Q: What is the target, and where does the binder sit on it?

A: It is arsenate reductase from Streptomyces. The site is made largely of loops and nearby helices, with several arginines and lysines among acidic and small nonpolar residues.

Q: Here is the target sequence: MEIWINPACSKCRSALSLLDAEGADYTVRRYLEDVPSEDDIRAVLERLGLEPWDITRTQEADAKELGLKDWARDAGARDRWIAALSAHPKLIQRPIITAEDGTAVVARSEDAVRDALGRH

And here is the starting design, a helical minibinder of 92 residues: RLERIARRVIAMMAVYVDTYLADDIEAAAGGPDQRRALRELSEIVNESVEDQLAEVIREEGGVTFAEIDALNRVTKAAANRRLRRLFREALQ

A model of the two together, with the target as the first chain:
């Protein structure tokens, strides 16, 4: 189990607390320091079953400066969105848990964290 | 050193609120359900504080989780005071 975290993010802190309370074994990725490549992002999107715009924080300052609200959200734009997430990792929604079965969740609630734990 | 970090994040958040939320604040003040709209803007402010704080603490190094929690409380309080002030001004 791997979790992508921002240490200042309250949702990340809540997820880590629950994982610790349940005795889960996990590795941490501080994705703002160990920045995901485009291929890392493609892999996590496949595991999530989501599109890049589904995990983009559009209220983030970088998103507003890039004009992401005006970008197409279709197959032709997918690579452009993925490149933006890799170049601007603050855009990536967090935390993301990759479960042991190879699936992933955006774990922004207790239910989502417990769902990831159930996938062992 | 924590005070310097807090002042920097507060300054960054003042720019964010003034630049990127100005239209949303005007819309919230001029629209229906103002309390819900302000609450939603506060959530956006809080998330942005977390981003800016993460950037600054990465540069500083050696900041503990207890210190991060304290910095979050102080900087979120200041950023939300600015949000509420601008919201009140938009009502007038």
């Amino acid at each position: 189990m791997e979790i992508w975290i921002n240490p200042a993010c309250s949702k990340c802190r809540s997820a880590l607390s629950l994982l610790d309370a349940e005795g889960a074994d996990y590795t941490v990725r501080r994705y703002l320091e160990d920045v995901p490549s485009e291929d890392d992002i493609r892999a996590v999107l496949e595991r999530l079953g989501l599109e890049p715009w589904d995990i983009t924080r559009t209220q983030e300052a970088d998103a507003k400066e890039l004009g992401l609200k005006d970008w197409a959200r279709d197959a032709g734009a997918r690579d452009r969105w993925i490149a933006a997430l890799s170049a601007h990792p603050k855009l990536i929604q967090r935390p993301i848990i990759t479960a042991e079965d190879g699936t992933a969740v955006v774990a922004r609630s207790e239910d989502a964290v417990r769902d990831a734990l159930g996938r062992h | 050193r924590l005070e310097r970090i807090a002042r920097r994040v507060i300054a960054m958040m003042a720019v964010y609120v003034d630049t990127y939320l100005a239209d949303d604040i005007e819309a919230a003040a001029g629209g229906p359900d103002q309390r819900r709209a302000l609450r939603e803007l506060s959530e956006i402010v809080n998330e942005s504080v977390e981003d800016q704080l993460a950037e600054v603490i990465r540069e500083e190094g050696g900041v503990t989780f207890a210190e991060i929690d304290a910095l979050n409380r102080v900087t979120k309080a200041a950023a939300n005071r600015r949000l509420r002030r601008l919201f009140r001004e938009a009502l007038q």

How are its variants judged?

A: All structures and effects on binding are computed by a model, not measured. Each design is made from the best so far, the incumbent, and compared with it.

Q: What does Ile57→Trp do in the binder's second helix?

A: Predicted binding is about the same, so the start remains the incumbent. Isoleucine only grazes target Pro7, while tryptophan rests against both Pro7 and Arg30. The extra contact brings no evident benefit.

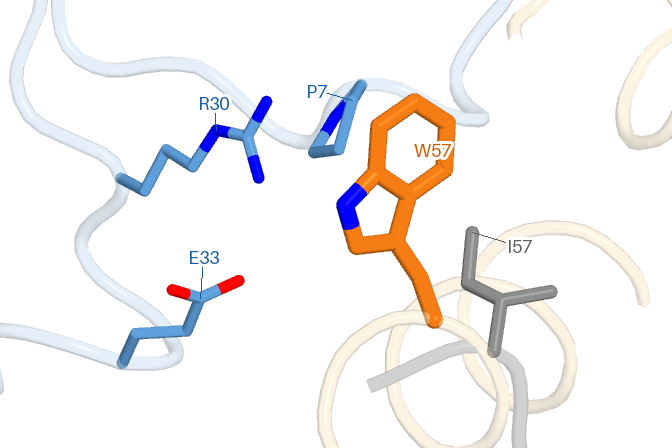
Ile57→Trp, with the old side chain gray, the new one orange, and target Pro7, Arg30 and Glu33 blue. Here and below, any dashes link polar atoms that lie close in one sampled model; the discussion ignores those that don't recur across predictions.

Q: And Asp69→Glu, in the third helix?

A: The predicted effect is negative. Aspartate forms a salt bridge with target Arg13, whereas the glutamate design cannot be placed reliably. Since the charge is unchanged, side-chain length may be what matters.

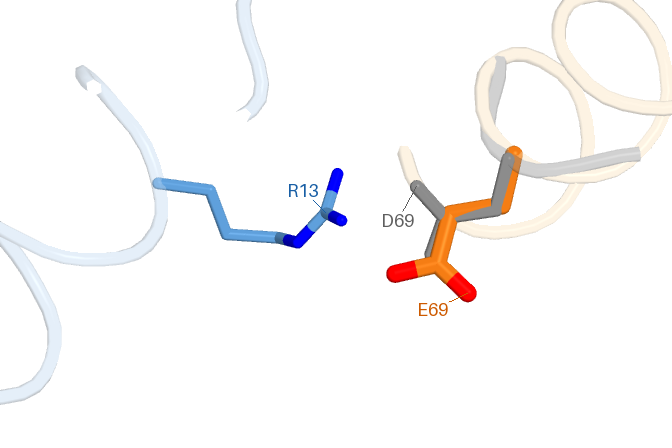
Asp69→Glu beside target Arg13.

Q: What about Tyr20→Phe, in the first helix?

A: It is predicted to be tolerated, with no gain, so tyrosine stays. Phenylalanine still lies against target Ala61, Lys64 and Glu65 but has no hydroxyl to hydrogen-bond with Glu65. That bond seems dispensable.

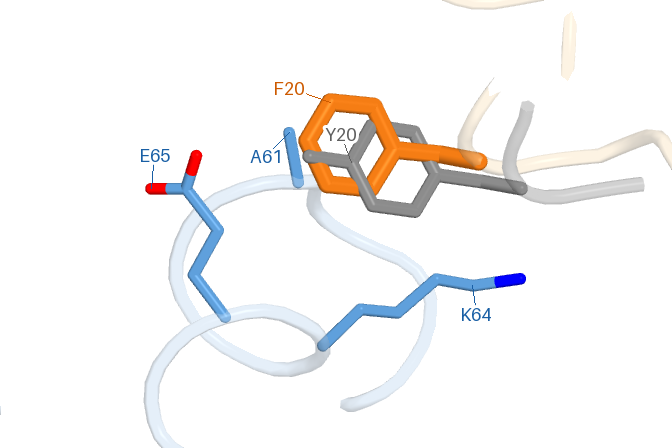
Tyr20→Phe with target Ala61, Lys64 and Glu65.

Q: How does Ser48→Gln fare in the second helix?

A: The modelled interface improves, and this design becomes the incumbent. Serine has no lasting contact with the target. Glutamine hydrogen-bonds to target Glu60 and the backbone of Ala61, so its longer reach probably explains the gain, even though binder Tyr20 gives up some contacts.

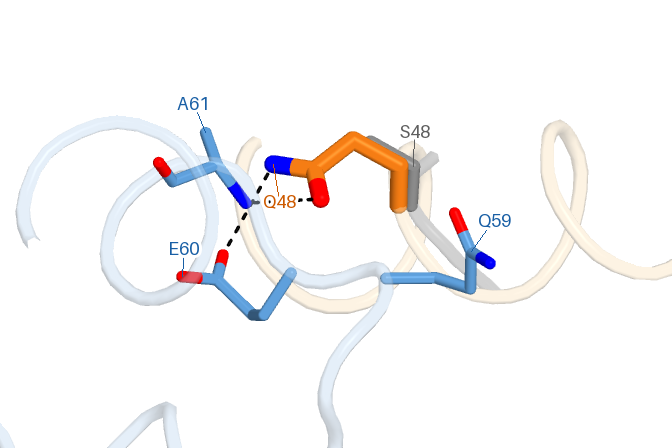
Ser48→Gln with target Gln59, Glu60 and Ala61.

Q: What happens with Tyr16→Lys, in the first helix?

A: Predicted binding is much weaker. Tyrosine hydrogen-bonds to the backbone of target Gln59 and leans on Ala61 and Lys64, while lysine merely brushes Ala61. Binder Gln48 also loses its bonds to target Glu60 and Ala61. New polar contacts elsewhere apparently cannot compensate.

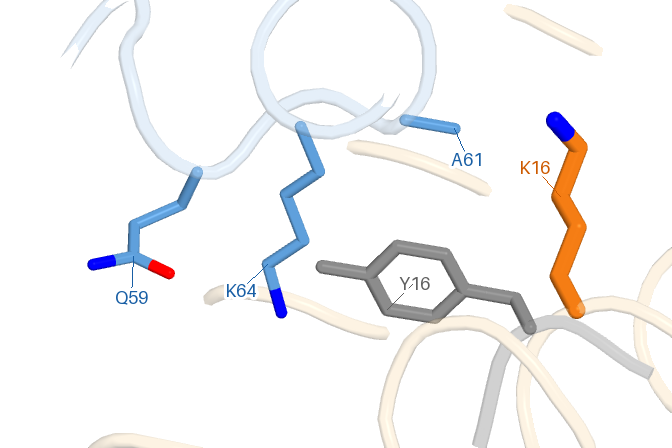
Tyr16→Lys with target Gln59, Ala61 and Lys64.

Q: And Glu55→Lys, in the second helix?

A: This is predicted to be severely damaging. In the incumbent, the glutamate lies just within reach of target Lys90. Reversing the charge plausibly creates repulsion, but the lysine design has no dependable structure to confirm that.

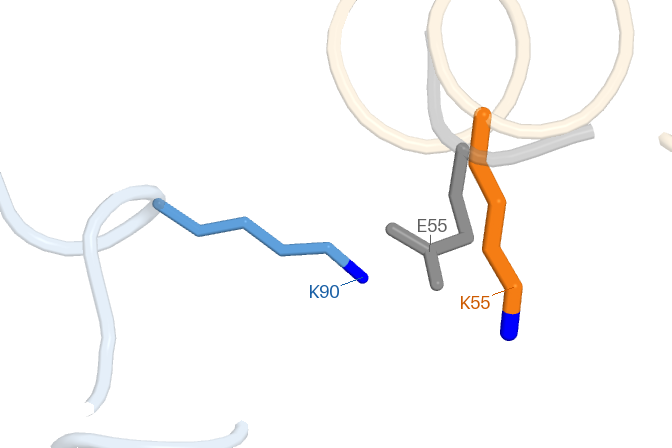
Glu55→Lys beside target Lys90.

Q: What does Leu53→Val do on that helix?

A: Predicted affinity decreases. Both side chains sit against target Ala8, so the contacts do not explain the difference. Valine is shorter and generally less suited to helices, and either property could contribute.

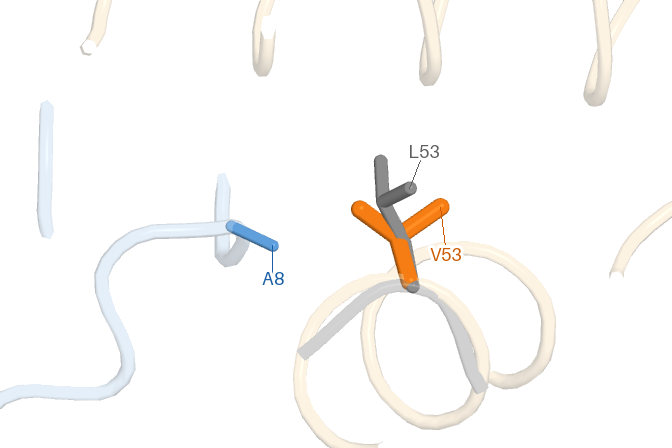
Leu53→Val beside target Ala8.

Q: How about Tyr20→Val?

A: The modelled interface deteriorates. Valine still touches target Lys64 but loses the hydrogen bond to Glu65. Because phenylalanine manages without that bond, the missing aromatic ring is the likelier cause.

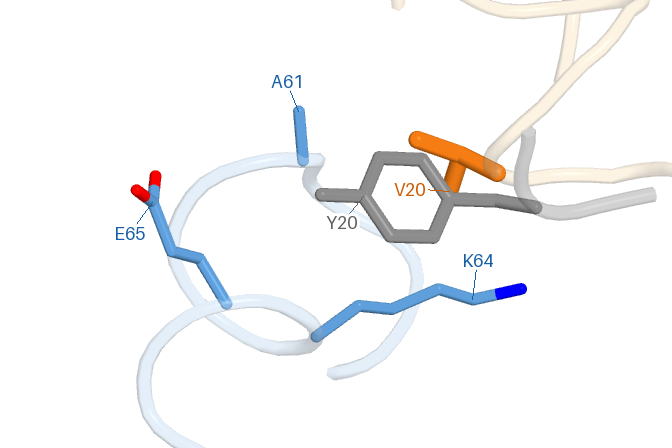
Tyr20→Val with target Ala61, Lys64 and Glu65.

Q: What comes of Ala54→Leu, in the second helix?

A: The predicted effect is strongly negative. Alanine makes only light contact with target Asn6, Ala8 and Leu32. Leucine presses against Asn6, Pro7 and Leu32, while binder Ile68 loses contact with target Pro7. The space may be too tight to take a larger side chain without disturbing its neighbours.

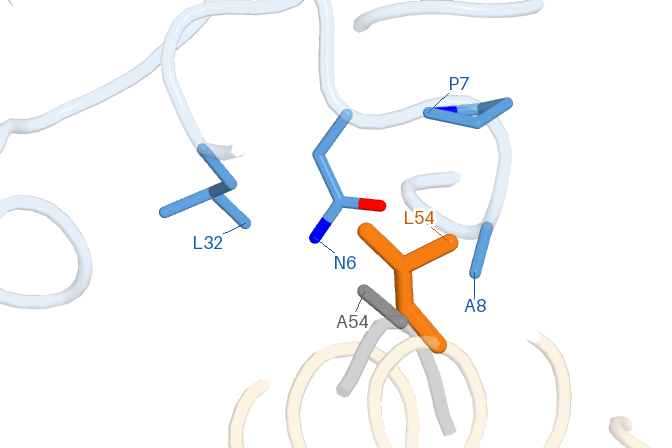
Ala54→Leu with target Asn6, Pro7, Ala8 and Leu32.

Q: And Gln48→His?

A: Predicted affinity decreases sharply, so glutamine stays. Histidine keeps the hydrogen bond to target Glu60 but not the one to the Ala61 backbone, and binder Asp51 no longer rests against Glu60. A rigid ring probably cannot place its polar groups as the flexible glutamine does.

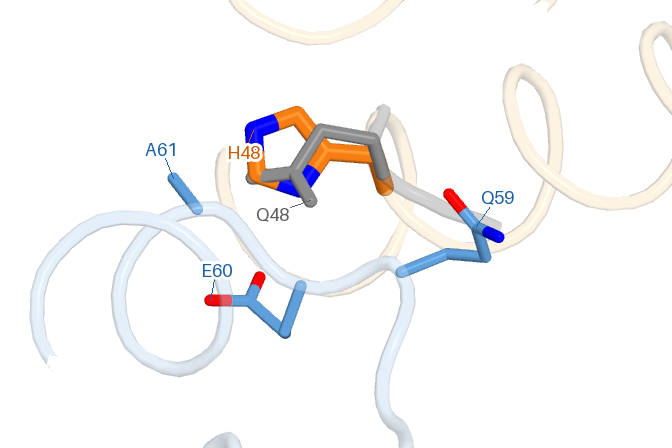
Gln48→His with target Gln59, Glu60 and Ala61.

Q: What about Arg58→Met, in the second helix?

A: Predicted binding is stronger, and Met58 joins Gln48 in the incumbent. Both arginine and methionine lie against target Glu33, so the contacts offer no clear reason. Arginine forms no salt bridge there, and methionine may supply similar contact without the cost of partly burying a charge.

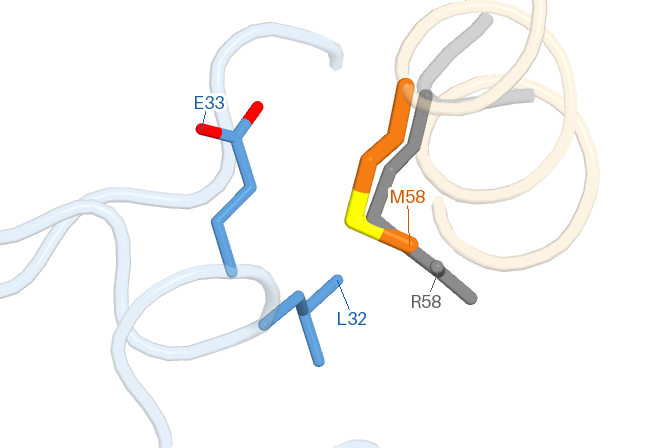
Arg58→Met with target Leu32 and Glu33.

Q: How does Glu55→Trp fare?

A: It is predicted to be damaging. In this incumbent, glutamate forms a salt bridge with target Lys90, which tryptophan trades for surface contact with Leu32 and Lys90. Taken with the lysine replacement, this suggests that the position needs its negative charge.

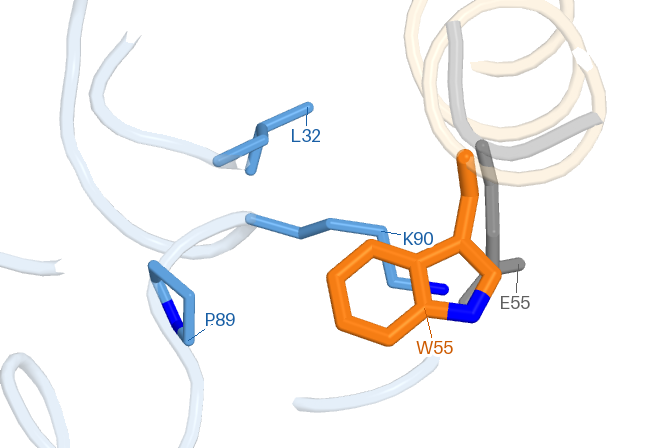
Glu55→Trp with target Leu32, Pro89 and Lys90.

Q: What does Asp51→Gln do, midway along the second helix?

A: The modelled interface deteriorates greatly. Aspartate forms salt bridges with target Arg57 and Arg94, despite lying near the like-charged Glu60. Glutamine instead hydrogen-bonds to target Asn6, Glu60 and the Lys90 backbone, and binder Gln48 loses its bond to target Ala61. Neutral hydrogen bonds appear a poor substitute for charge pairing here.

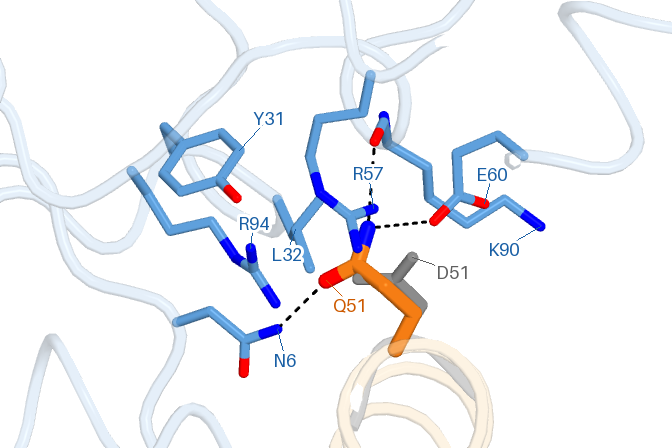
Asp51→Gln with target residues including Asn6, Arg57, Glu60, Lys90 and Arg94.

Q: And Glu47→Ala, one helical turn away?

A: Predicted binding is weaker. Glutamate makes salt bridges with target Arg57, Arg94 and Arg108, while alanine hardly reaches Arg57 and Arg94. The likely cost is that this positive cluster loses an acidic partner.

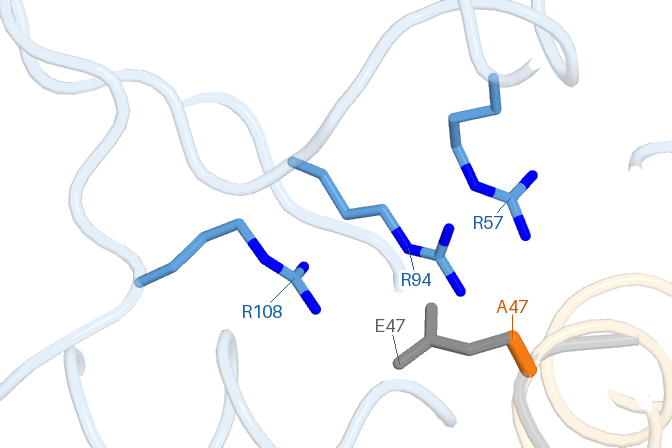
Glu47→Ala with target Arg57, Arg94 and Arg108.

Q: What about Arg7→Glu, in the first helix?

A: The predicted effect is neutral, and the incumbent stands. Neither side chain makes sustained contact with the target, which probably explains why even a charge reversal is tolerated.

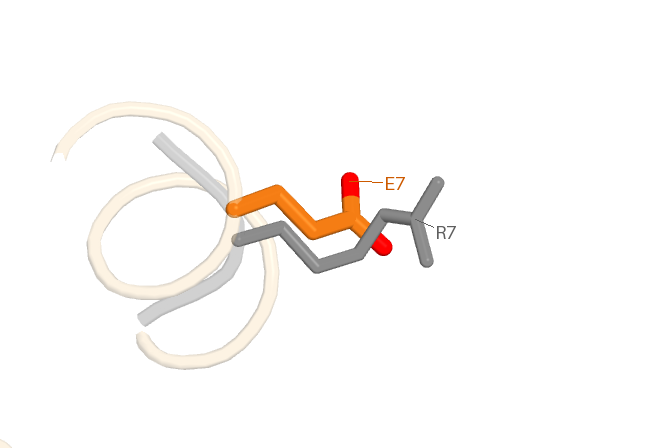
Arg7→Glu, with no target residue close enough to be drawn.

Q: What happens with Glu47→Asp?

A: Predicted affinity decreases. Aspartate retains the salt bridges to target Arg57 and Arg94 but loses the one to Arg108. Alongside the alanine result, this suggests that the position needs reach as well as charge.

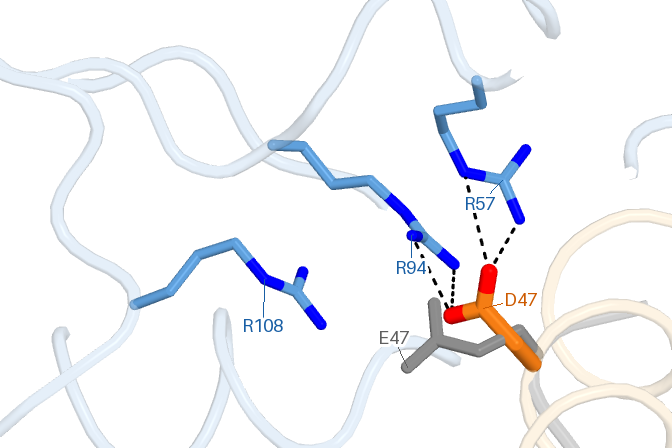
Glu47→Asp with target Arg57, Arg94 and Arg108.

Q: How about Ile44→Asp, in the second helix?

A: Predicted binding is essentially unchanged, so isoleucine stays. Both residues rest against target Gln59, and aspartate adds a hydrogen bond to it. That bond may only repay the cost of drawing a charged group away from water.

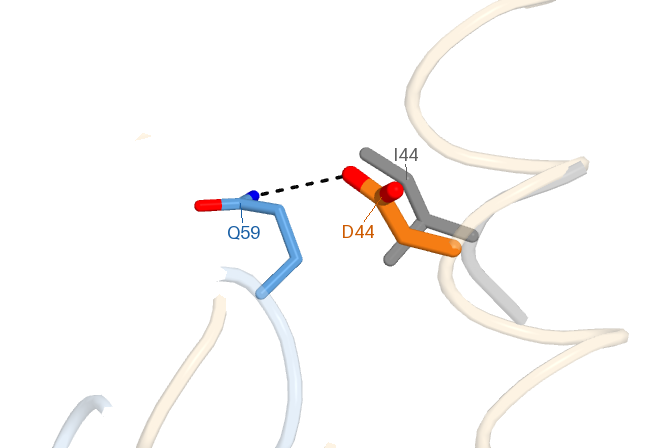
Ile44→Asp beside target Gln59.

Q: And Tyr20→Gln?

A: This replacement is predicted to be highly damaging. Tyrosine here lies across target Ala61 and Lys64. Glutamine touches Ala61 and has a backbone hydrogen bond with Lys64, but no longer rests against that lysine. Binder Gln48 also loses its bond to target Glu60, and binder Leu53 its contact with target Ala8. Again, the ring appears to matter.

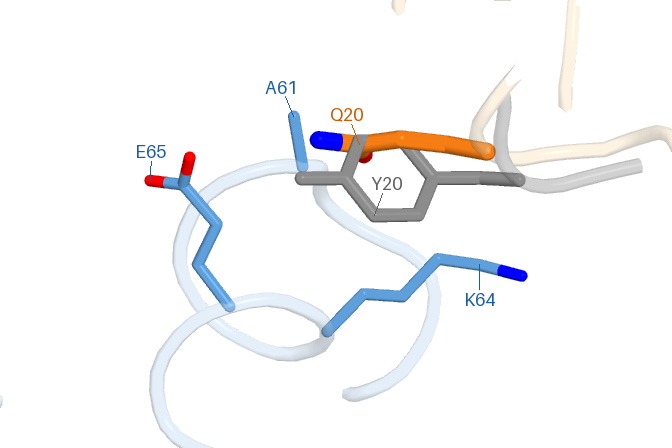
Tyr20→Gln with target Ala61, Lys64 and Glu65.

Q: What does Gln52→Tyr do in the second helix?

A: It is predicted to be advantageous, and this design becomes the incumbent. Glutamine has no consistent target contact, whereas tyrosine settles against target Ala61. Binder Gln48 now nestles against target Glu60 and Ala61, though it loses its hydrogen bond to Glu60. A closer fit around Ala61 may account for the gain.

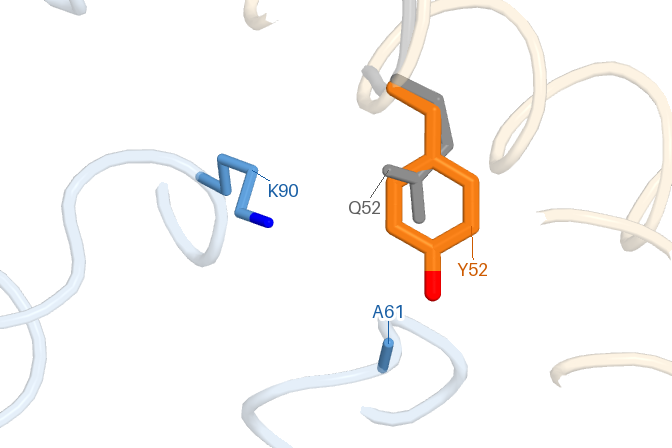
Gln52→Tyr with target Ala61 and Lys90.

Q: Which design is best overall?

A: The one carrying Ser48→Gln + Gln52→Tyr + Arg58→Met. Its predicted binding is much stronger than that of the start, and its interface is modelled with confidence.

Its sequence is: RLERIARRVIAMMAVYVDTYLADDIEAAAGGPDQRRALRELSEIVNEQVEDYLAEVIMEEGGVTFAEIDALNRVTKAAANRRLRRLFREALQ

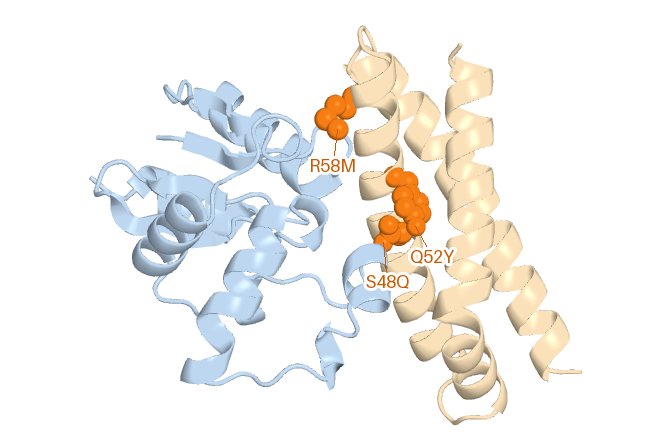
The final complex, with the target pale blue, the binder pale orange, and the side chains that differ from the start as orange spheres.

Q: So what does this target want from a binder?

A: The predictions favor an acidic face on the second helix. Binder Glu47 has the length to span target Arg57, Arg94 and Arg108, binder Asp51 pairs with target Arg57 and Arg94, and binder Glu55 faces target Lys90. On the third helix, the shorter aspartate is preferred at position 69, opposite target Arg13. Binder Glu50, Phe65, Ile68 and Asn72 also engage the target stretch from Pro7 to Arg13, although no replacement tests them.

Around target Ala61 and Lys64, the predictions favor tyrosine at binder positions 16 and 52, an aromatic ring at 20, and glutamine at 48 to reach the target backbone. Elsewhere on the binder they prefer leucine at 53, a small alanine at 54, and methionine over arginine at 58. Positions 7, 44 and 57 accept the replacements tried, without benefit.

They argue against removing or reversing the tested acidic charges, changing side-chain length at 47 or 69, giving up the rings at 16 and 20, putting histidine at 48, or adding bulk at 54. Extra contact alone does not ensure stronger predicted binding, and it seems to help only when the side chain's charge and size suit its place.